Antibody Fv variants against a CENP-V/GFA domain-containing protein

The target is a CENP-V/GFA domain-containing protein from leotiomyceta.

Target sequence: MTEHGKCHCGQTEWEVKLEDKSHVLCHCNTCKQLGGGTYSLNQIVPKDNLKITKGKPNIYTYYGDSGKAVRCYFCPNCTSHVYHHQEIMGDKIVVRTVLLDSGKNFKPSAEIFGKDRFGWEKEVATTFDVMPPSPNDKSRL

Starting Fv, numbered sequentially along each chain: VH: QVQLVQSGAEVKKPGASVKVSCKASGYSFTFYSMNWVRQAPGQGLEWMGEIYLYNGKTYYDEKFQGRVTMTRDTSISTAYMELSRLRSDDTAVYYCARSNSLTFSGFKYWGQGTTVTVSS VL: DIQMTQSPSFLSASVGDRVTITCRASQSVFYNLAWYQQKPEKAPKRLIYKADYLDSGVPSRFSGSGSGTEFTLTISSLQPEDFATYYCQQSSRHPITFGQGTKLEIK

Here is the predicted structure of the unmutated complex.
Amino acid sequence: MTEHGKCHCGQTEWEVKLEDKSHVLCHCNTCKQLGGGTYSLNQIVPKDNLKITKGKPNIYTYYGDSGKAVRCYFCPNCTSHVYHHQEIMGDKIVVRTVLLDSGKNFKPSAEIFGKDRFGWEKEVATTFDVMPPSPNDKSRL
Amino acid sequence: QVQLVQSGAEVKKPGASVKVSCKASGYSFTFYSMNWVRQAPGQGLEWMGEIYLYNGKTYYDEKFQGRVTMTRDTSISTAYMELSRLRSDDTAVYYCARSNSLTFSGFKYWGQGTTVTVSS
Amino acid sequence: DIQMTQSPSFLSASVGDRVTITCRASQSVFYNLAWYQQKPEKAPKRLIYKADYLDSGVPSRFSGSGSGTEFTLTISSLQPEDFATYYCQQSSRHPITFGQGTKLEIK
């Protein structure tokens, strides 16, 4: 299914073909720092599933624990975060789902980096300490 | 157009092994996981395991640990399930089913099924 | 392991009836619940995902509800093509588990 997104100011617009109407909550410290909230709302999709239809995002680059680059694509005017690409993920990107037209109606599917969840927050989906497969999932090898 | 096409029916004797293939087309094969589900005659659906196609990591139901091996060949977009030391109660239809490991939405796309009959 | 229990196991109904099938999980699966329809000699077909989202092409007479541990599939006006076996499935945790099934038969 194809969803449409736009930034707060309207200067950046995109389309993305999604797998499902869901959010993955990421509690990692970088997501908190980049967004100023307690988690980010995401879906991982093939890189070619997203296209910018208006404007030109700026790029912020940092280096993760692996030493590989992470590139964050955001509106140059209002800073709305569209997606990021991690070099270690190859042809996959991480799309911010909260900005999609129907994003407010998506259900949580999973929480990742749950080890960094603030202590006052409650689980709203299946939680992994880091990523699935995860050491705290007893059914995994 | 997403398609999962499985190998043909098999008849095996107790103690043998069977290897079922599932060839995928119409999508980026390694982006997804492949699940294997079986159904004995007149019975319900039984999940056997999952293979993450990008790295080959597997998760098996405890019931099948030690007897099942799931593999893939990314060059031909094909997943495999091998079940060893077959018993008569392994007689079932075996399905492959695609999932996305982080959407947790079940299985939209299924293979047509492969009938495996185990008899003496 | 999360056990999924469907009720009823068998249901006899007439065309035009409203049908309700329930599914109970032994621990919370949040919204990670799907419903399937299966006809003889066919692979299961996903009808509903995330407890209440209809798959594309599924008739609007099908609906789902629930979260956590209790879920319901409803067919508002039964049609001849709806006679089948129905399964719920959780995907929150490995092992992935299905309900035992509900066979819906013509009365």
């Amino acid at each position: 299914m194809t969803e449409h997104g736009k930034c707060h100011c309207g200067q950046t617009e995109w389309e993305v073909k999604l797998e499902d109407k869901s959010h993955v909550l990421c509690h990692c410290n970088t997501c908190k720092q980049l967004g100023g909230g307690t988690y980010s709302l995401n879906q991982i999709v093939p890189k070619d599933n997203l296209k910018i239809t208006k404007g030109k995002p700026n790029i912020y680059t940092y280096y993760g624990d692996s030493g590989k680059a992470v590139r964050c694509y955001f509106c140059p005017n209002c800073t709305s975060h569209v997606y990021h690409h991690q070099e270690i993920m190859g042809d996959k990107i991480v799309v911010r789902t909260v900005l999609l037209d129907s994003g407010k109606n998506f259900k949580p599917s999973a929480e990742i980096f749950g080890k960094d969840r603030f202590g006052w927050e409650k689980e709203v989906a299946t939680t992994f300490d880091v990523m699935p497969p995860s050491p705290n999932d007893k059914s995994r090898l | 157009q997403v398609q999962l096409v499985q190998s043909g029916a098999e008849v095996k004797k107790p103690g043998a092994s069977v290897k079922v293939s599932c060839k995928a087309s119409g999508y980026s094969f390694t982006f997804y996981s492949m699940n294997w589900v079986r159904q004995a005659p007149g019975q319900g659906l039984e999940w056997m395991g999952e293979i993450y196609l990008y790295n080959g990591k597997t998760y098996y139901d405890e019931k099948f640990q030690g007897r099942v091996t799931m593999t893939r060949d990314t060059s031909i977009s094909t997943a495999y399930m091998e079940l060893s030391r077959l018993r008569s109660d392994d007689t079932a239809v075996y399905y492959c089913a695609r999932s996305n490991s982080l959407t947790f939405s079940g299985f939209k796309y299924w293979g047509q099924g492969t009938t495996v009959t185990v008899s003496s | 392991d999360i056990q999924m229990t469907q009720s009823p196991s068998f249901l006899s109904a007439s065309v035009g009836d409203r049908v309700t099938i329930t599914c109970r999980a032994s621990q919370s699966v949040f919204y990670n619940l799907a419903w399937y329809q299966q006809k003889p000699e066919k692979a299961p077909k996903r009808l509903i995902y995330k407890a209440d989202y209809l798959d594309s092409g599924v008739p609007s007479r099908f609906s789902g509800s629930g979260s956590g541990t209790e879920f319901t599939l409803t067919i508002s006006s039964l049609q001849p093509e709806d006679f089948a076996t129905y399964y719920c499935q959780q995907s929150s945790r490995h092992p992935i588990t299905f309900g035992q099934g509900t066979k819906l038969e013509i009365k």

Every structure and effect described here is a computed prediction, not a measurement.

Step 1 makes VL Y31→L + VL S92→L in the starting Fv, the first template. The variant's predicted grip on the target is far looser than before. In the template, VL Y31 in CDR-L1 rests on target K107 and P108, and VL S92 in CDR-L3 hydrogen-bonds to target T126 through backbone and side chain. Leucine offers neither ring nor hydroxyl, but the variant cannot be placed reliably on the target, so its contacts are unknown. The template stays.

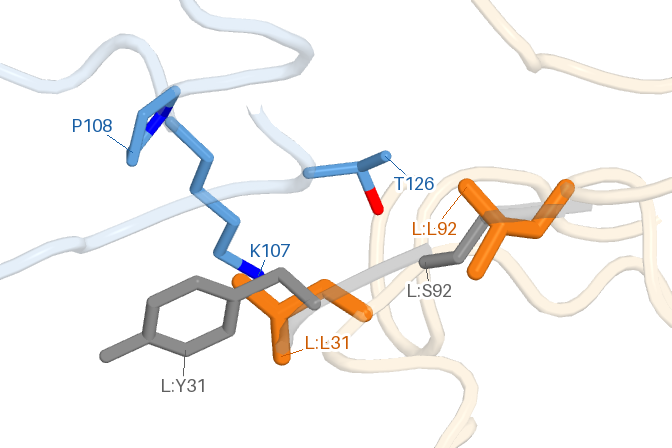
VL Y31→L + VL S92→L with target K107, P108 and T126, showing old side chains in gray, new ones in orange and target residues in blue. Here and below, any dashes link polar atoms that lie close in one sampled model; the text follows the consensus of the predictions, so the two can differ.

Step 2 makes VL Y53→F, and modelled recognition of the target is better. This CDR-L2 ring still lies against target K21 and K107 but loses the hydroxyl that bonded to the target N105 backbone. VL K50 gains a backbone hydrogen bond to target K107, while VL R93 leaves target T126. The ring seems to be the useful part, and removing the hydroxyl may let the loop settle better. This variant becomes the template.

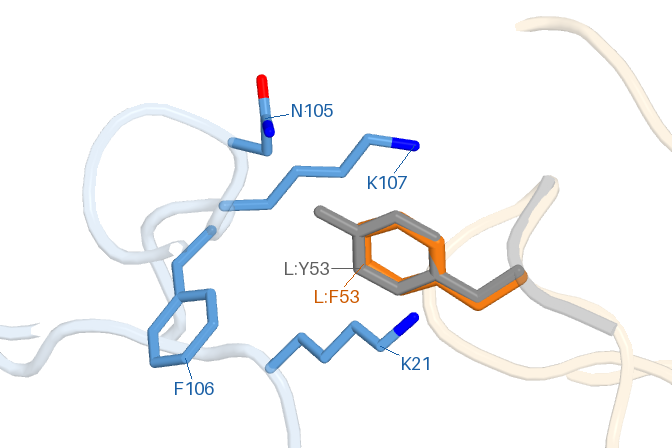
VL Y53→F with target K21, N105, F106 and K107.

Given VH K57→Y + VL L33→F in step 3, the model expects improved binding. In CDR-H2, VH 57 trades a salt bridge with target D137 for packing against target P135, and proline rings generally pair well with aromatics. VL 33 in CDR-L1 has no lasting target contact in either form, although neighbouring VL N32 gains a hydrogen bond to target T126. Either substitution could be responsible, and both carry forward.

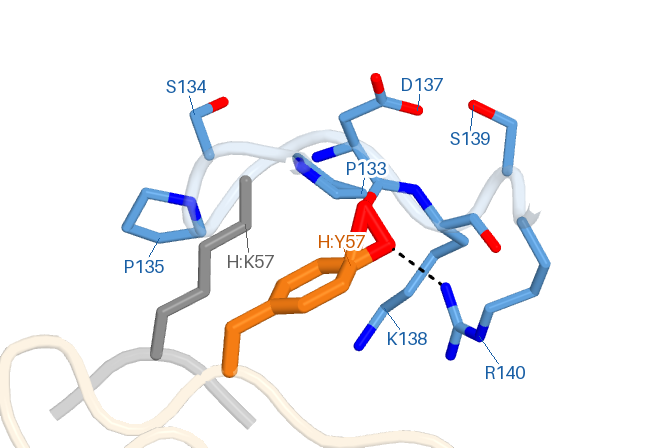
VH K57→Y with target P133, S134, P135 and D137.

Step 4 makes VH R98→A + VH F104→R + VL S92→T, and the predicted grip is about as tight as before. In CDR-H3, VH 98 loses its salt bridge to target E19, and VH 104 releases target S109, A110 and F128, keeping only T126. VL T92 retains just the backbone bond to target T126. Gains elsewhere, including VH Y59 bonding to target D137 and VH L102 reaching target V24, may compensate. The template is unchanged.

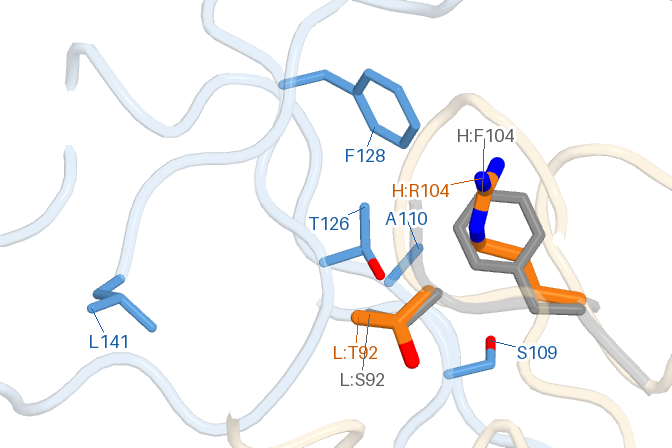
VH F104→R + VL S92→T with target S109, A110, T126 and F128.

In step 5, the VL Y49→N variant, computed recognition is poorer. This framework tyrosine lies against target D20, which the shorter asparagine only grazes. CDR-H3 also shifts, with VH L102 losing its hold on target S109 and P132, so the ring probably supports that loop as well as touching the target. The tyrosine stays.

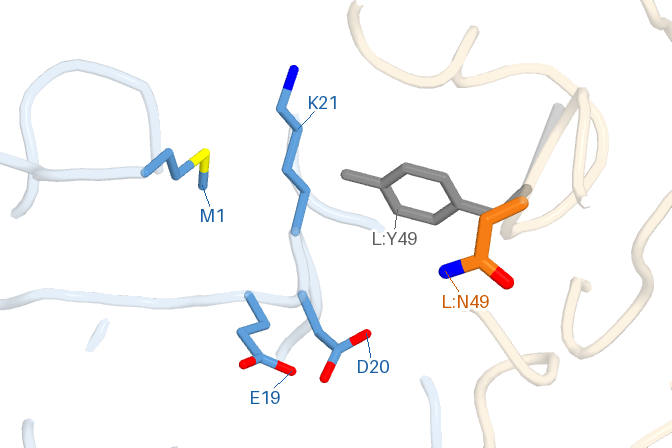
VL Y49→N with target E19, D20 and K21.

Given VH L53→A + VH Y54→E + VH F104→L in step 6, binding is expected to improve. In CDR-H2, VH 53 has no stable contact before or after, while VH 54 goes from an unengaged tyrosine to a glutamate salt-bridged to target K92. VH L104 keeps only target T126 among the phenylalanine's partners. VL Y49 and VL R93 gain hydrogen bonds to the target backbone at K21 and S139, respectively. The new charge pair is a plausible cause, though it is not tested alone. All three substitutions enter the template.

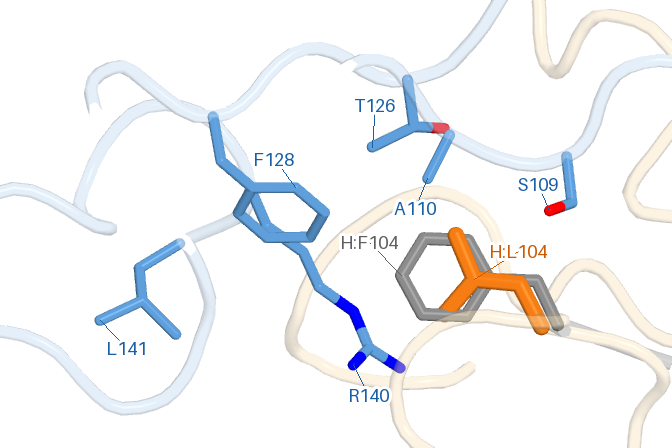
VH F104→L with target S109, A110, T126 and F128.

Step 7 makes VH S101→G, leaving the modelled grip essentially no tighter or looser. This CDR-H3 serine only brushes target F128, P132 and R140, and glycine still skims the first two, suggesting that the side chain contributes little. The template keeps serine.

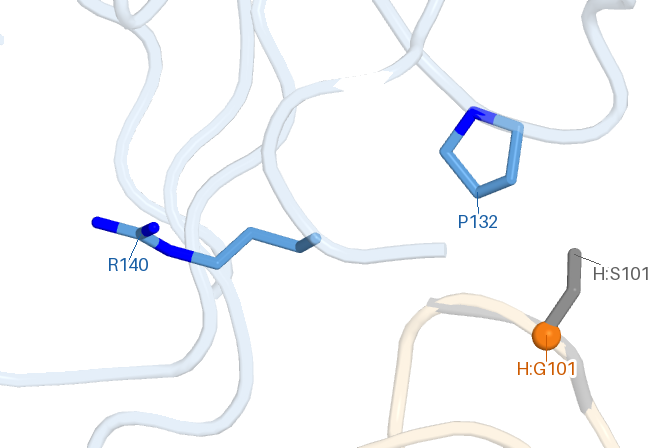
VH S101→G with target P132 and R140.

Step 8 makes VH S101→N, and predicted recognition is intact. The longer side chain packs against target P132, but VL H94 loses its main-chain bond with target R140. Gain and loss may cancel, and the substitution is not adopted.

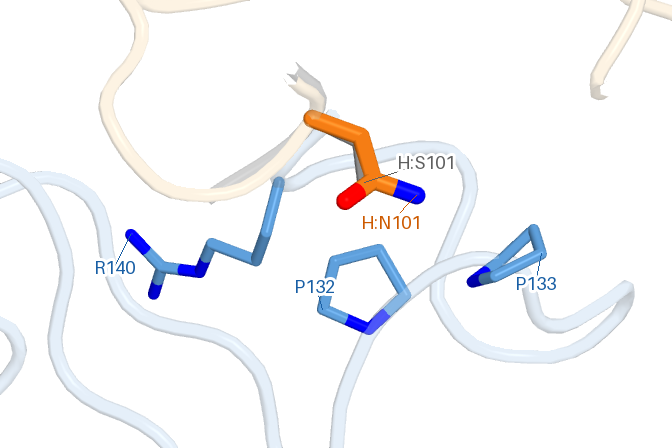
VH S101→N with target P132, P133 and R140.

Given VH Y59→F + VL R93→Y in step 9, the model expects binding to be roughly unaltered. VH 59 in CDR-H2 leaves target L141 and only grazes P133 and S134. VL 93 in CDR-L3 exchanges its bond to the target S139 backbone for packing on target T126, S139 and R140, while VL H94 loses its main-chain bond. The added packing appears to offset the losses at most, and the template stays.

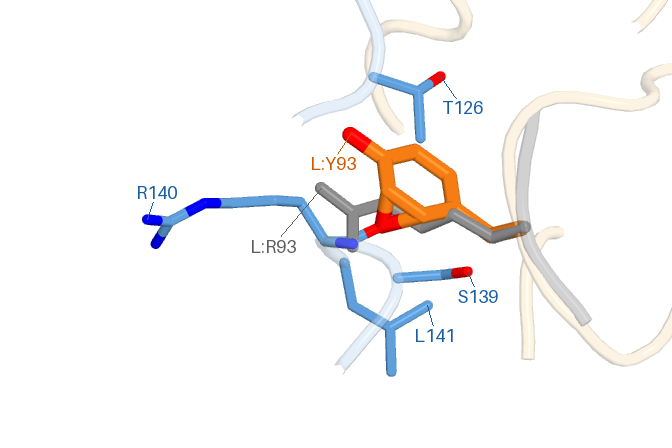
VL R93→Y with target T126, S139, R140 and L141.

Step 10 makes VL Y49→D + VL R93→S + VL H94→Y, and the computed grip is looser. VL D49 replaces the tyrosine's packing and hydrogen bond with a negative charge near target D20, a likely source of repulsion. VL S93 no longer bonds to target S139. VL Y94 keeps the histidine's contacts with target R140 and L141 and adds a hydrogen bond to R140, so any benefit there may be masked. None is kept.

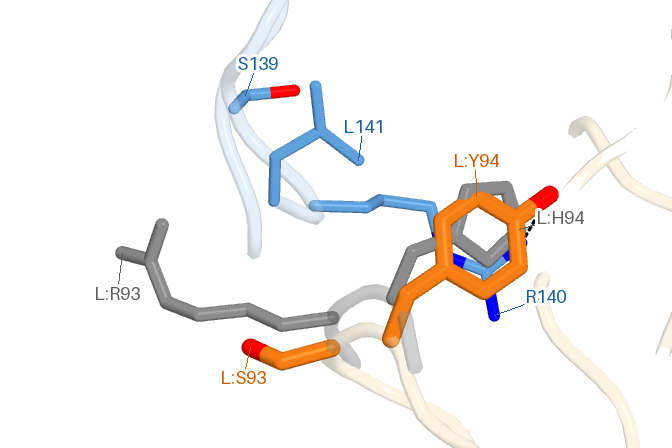
VL H94→Y + VL R93→S with target S139, R140 and L141.

In step 11, the VL Y31→H + VL Y49→W + VL S92→V variant, predicted recognition is much poorer. VL H31 holds target K107 but loses P108. VL W49 covers target D20 and K21 without the tyrosine's bond to the K21 backbone. VL V92 touches target T126 but no longer hydrogen-bonds to it, and VL N32 loses its bond there too. Packing seems a poor replacement for these polar contacts, though the cost cannot be assigned to one substitution. The template stands.

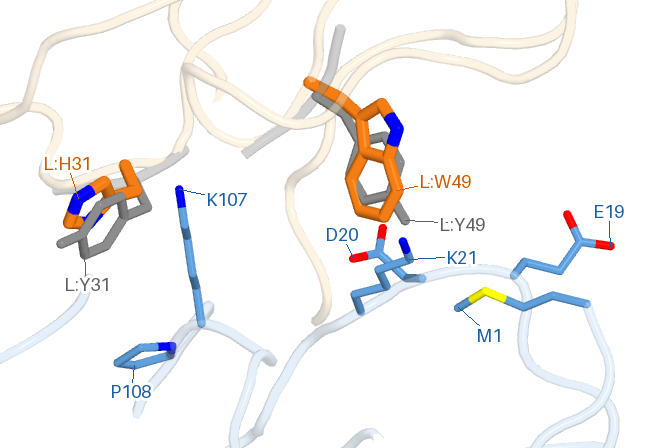
VL Y49→W + VL Y31→H with target D20, K21, K107 and P108.

Given VL N32→F + VL D52→E + VL F53→I in step 12, expected binding is greatly diminished. VL F32 lies on target S109 and A125 but cannot reproduce the asparagine's hydrogen bonds to S109 and T126. VL E52 loses the salt bridge to target K107 despite keeping the charge, and VL I53 loses the ring's packing. VH T103 and VH S105 also stop bonding to target D20, suggesting that the disturbance spreads across both chains. The variant is dropped.

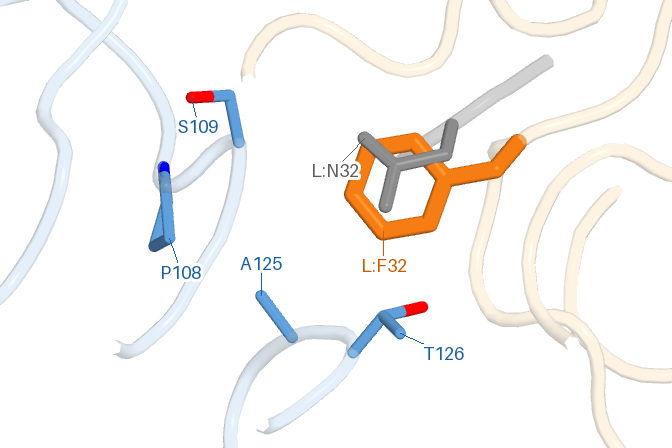
VL N32→F with target P108, S109, A125 and T126.

Step 13 makes VH L102→S, and the predicted grip loosens. The backbone bond from this CDR-H3 position to target S109 survives, but packing against target V24, I44 and P132 disappears. Serine is probably too small and polar for this hydrophobic patch, and leucine stays.

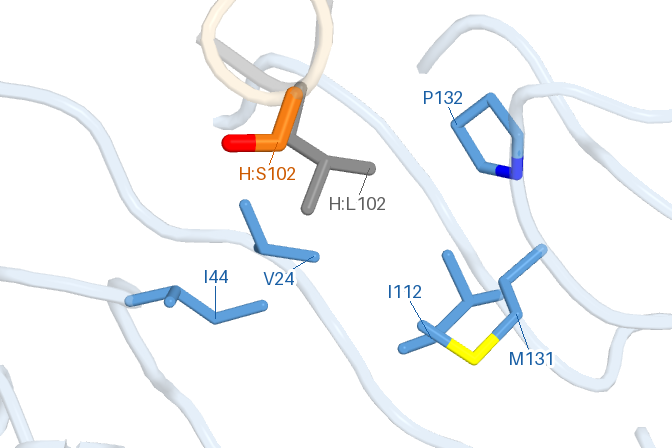
VH L102→S with target V24, I44, I112, M131 and P132.

Step 14 makes VH T103→N + VH L104→K + VL F53→N, and modelled recognition is poorer. VH N103 still touches target D20 but loses the threonine's hydrogen bond to it and the packing on target S22 and Q43. VH K104 keeps target T126 and adds F128, whereas VL N53 hardly reaches target K21 and K107. The contacts point to VH 103 and VL 53 as the likelier causes. The template is retained.

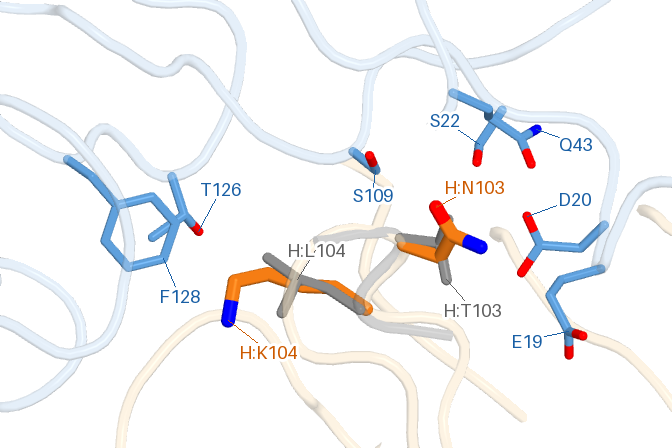
VH T103→N + VH L104→K with target D20, S22, Q43, T126 and F128.

Given VH Y57→M + VH L102→Y + VL F53→W in step 15, the model expects diminished binding. VH M57 extends the contact with target P133 to S134 and P135. VH Y102 keeps the leucine's partners, adds target I112 and M131, and bonds to the P132 backbone. VL W53, however, trades target K107 for N105, and VL Y49 and VL K50 lose their hydrogen bonds. Disruption around CDR-L2 may outweigh the extra VH contacts. The substitutions are not kept.

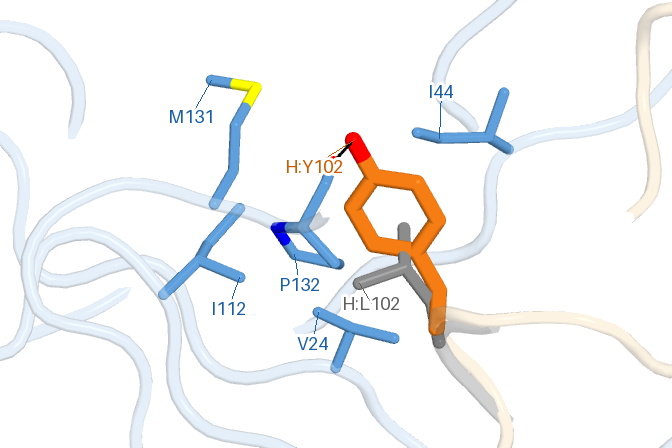
VH L102→Y with target V24, I44, I112, M131 and P132.

The best design overall is the template from step 6, carrying VH L53→A + VH Y54→E + VH K57→Y + VH F104→L + VL L33→F + VL Y53→F. It is predicted to bind far better than the starting Fv, and its interface is modelled with confidence.

Final Fv: VH: QVQLVQSGAEVKKPGASVKVSCKASGYSFTFYSMNWVRQAPGQGLEWMGEIYAENGYTYYDEKFQGRVTMTRDTSISTAYMELSRLRSDDTAVYYCARSNSLTLSGFKYWGQGTTVTVSS VL: DIQMTQSPSFLSASVGDRVTITCRASQSVFYNFAWYQQKPEKAPKRLIYKADFLDSGVPSRFSGSGSGTEFTLTISSLQPEDFATYYCQQSSRHPITFGQGTKLEIK

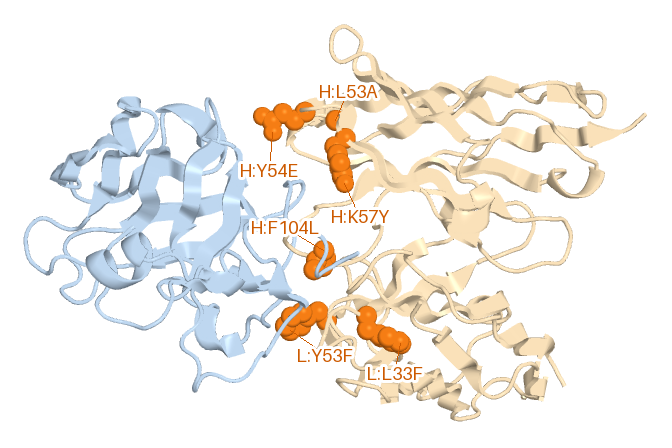
The whole final complex, with the target in pale blue, the Fv in pale orange and side chains that differ from the start as orange spheres.

Against this target, the predictions favor leucine at VH 102 for the hydrophobic patch of target V24, I44 and P132, tyrosine at VL 49 beside target D20, and phenylalanine at VL 53 against target K21 and K107. Single substitutions support each of these. On the less direct evidence of combined substitutions, they favor small hydrogen-bonding side chains at VL N32, VL S92 and VH T103, facing target S109, T126 and D20, and tyrosines at VL 31 and VH 57 against target prolines. They also favor acids at VH E54 and VL D52, opposite target K92 and K107.

VH 101 tolerates change, and VH 104 does not appear to need a ring. The predictions argue against an acid next to target D20, small polar residues at VL 49, VL 53 or VH 102, and hydrophobic replacements for the side chains that hydrogen-bond to target S109 and T126.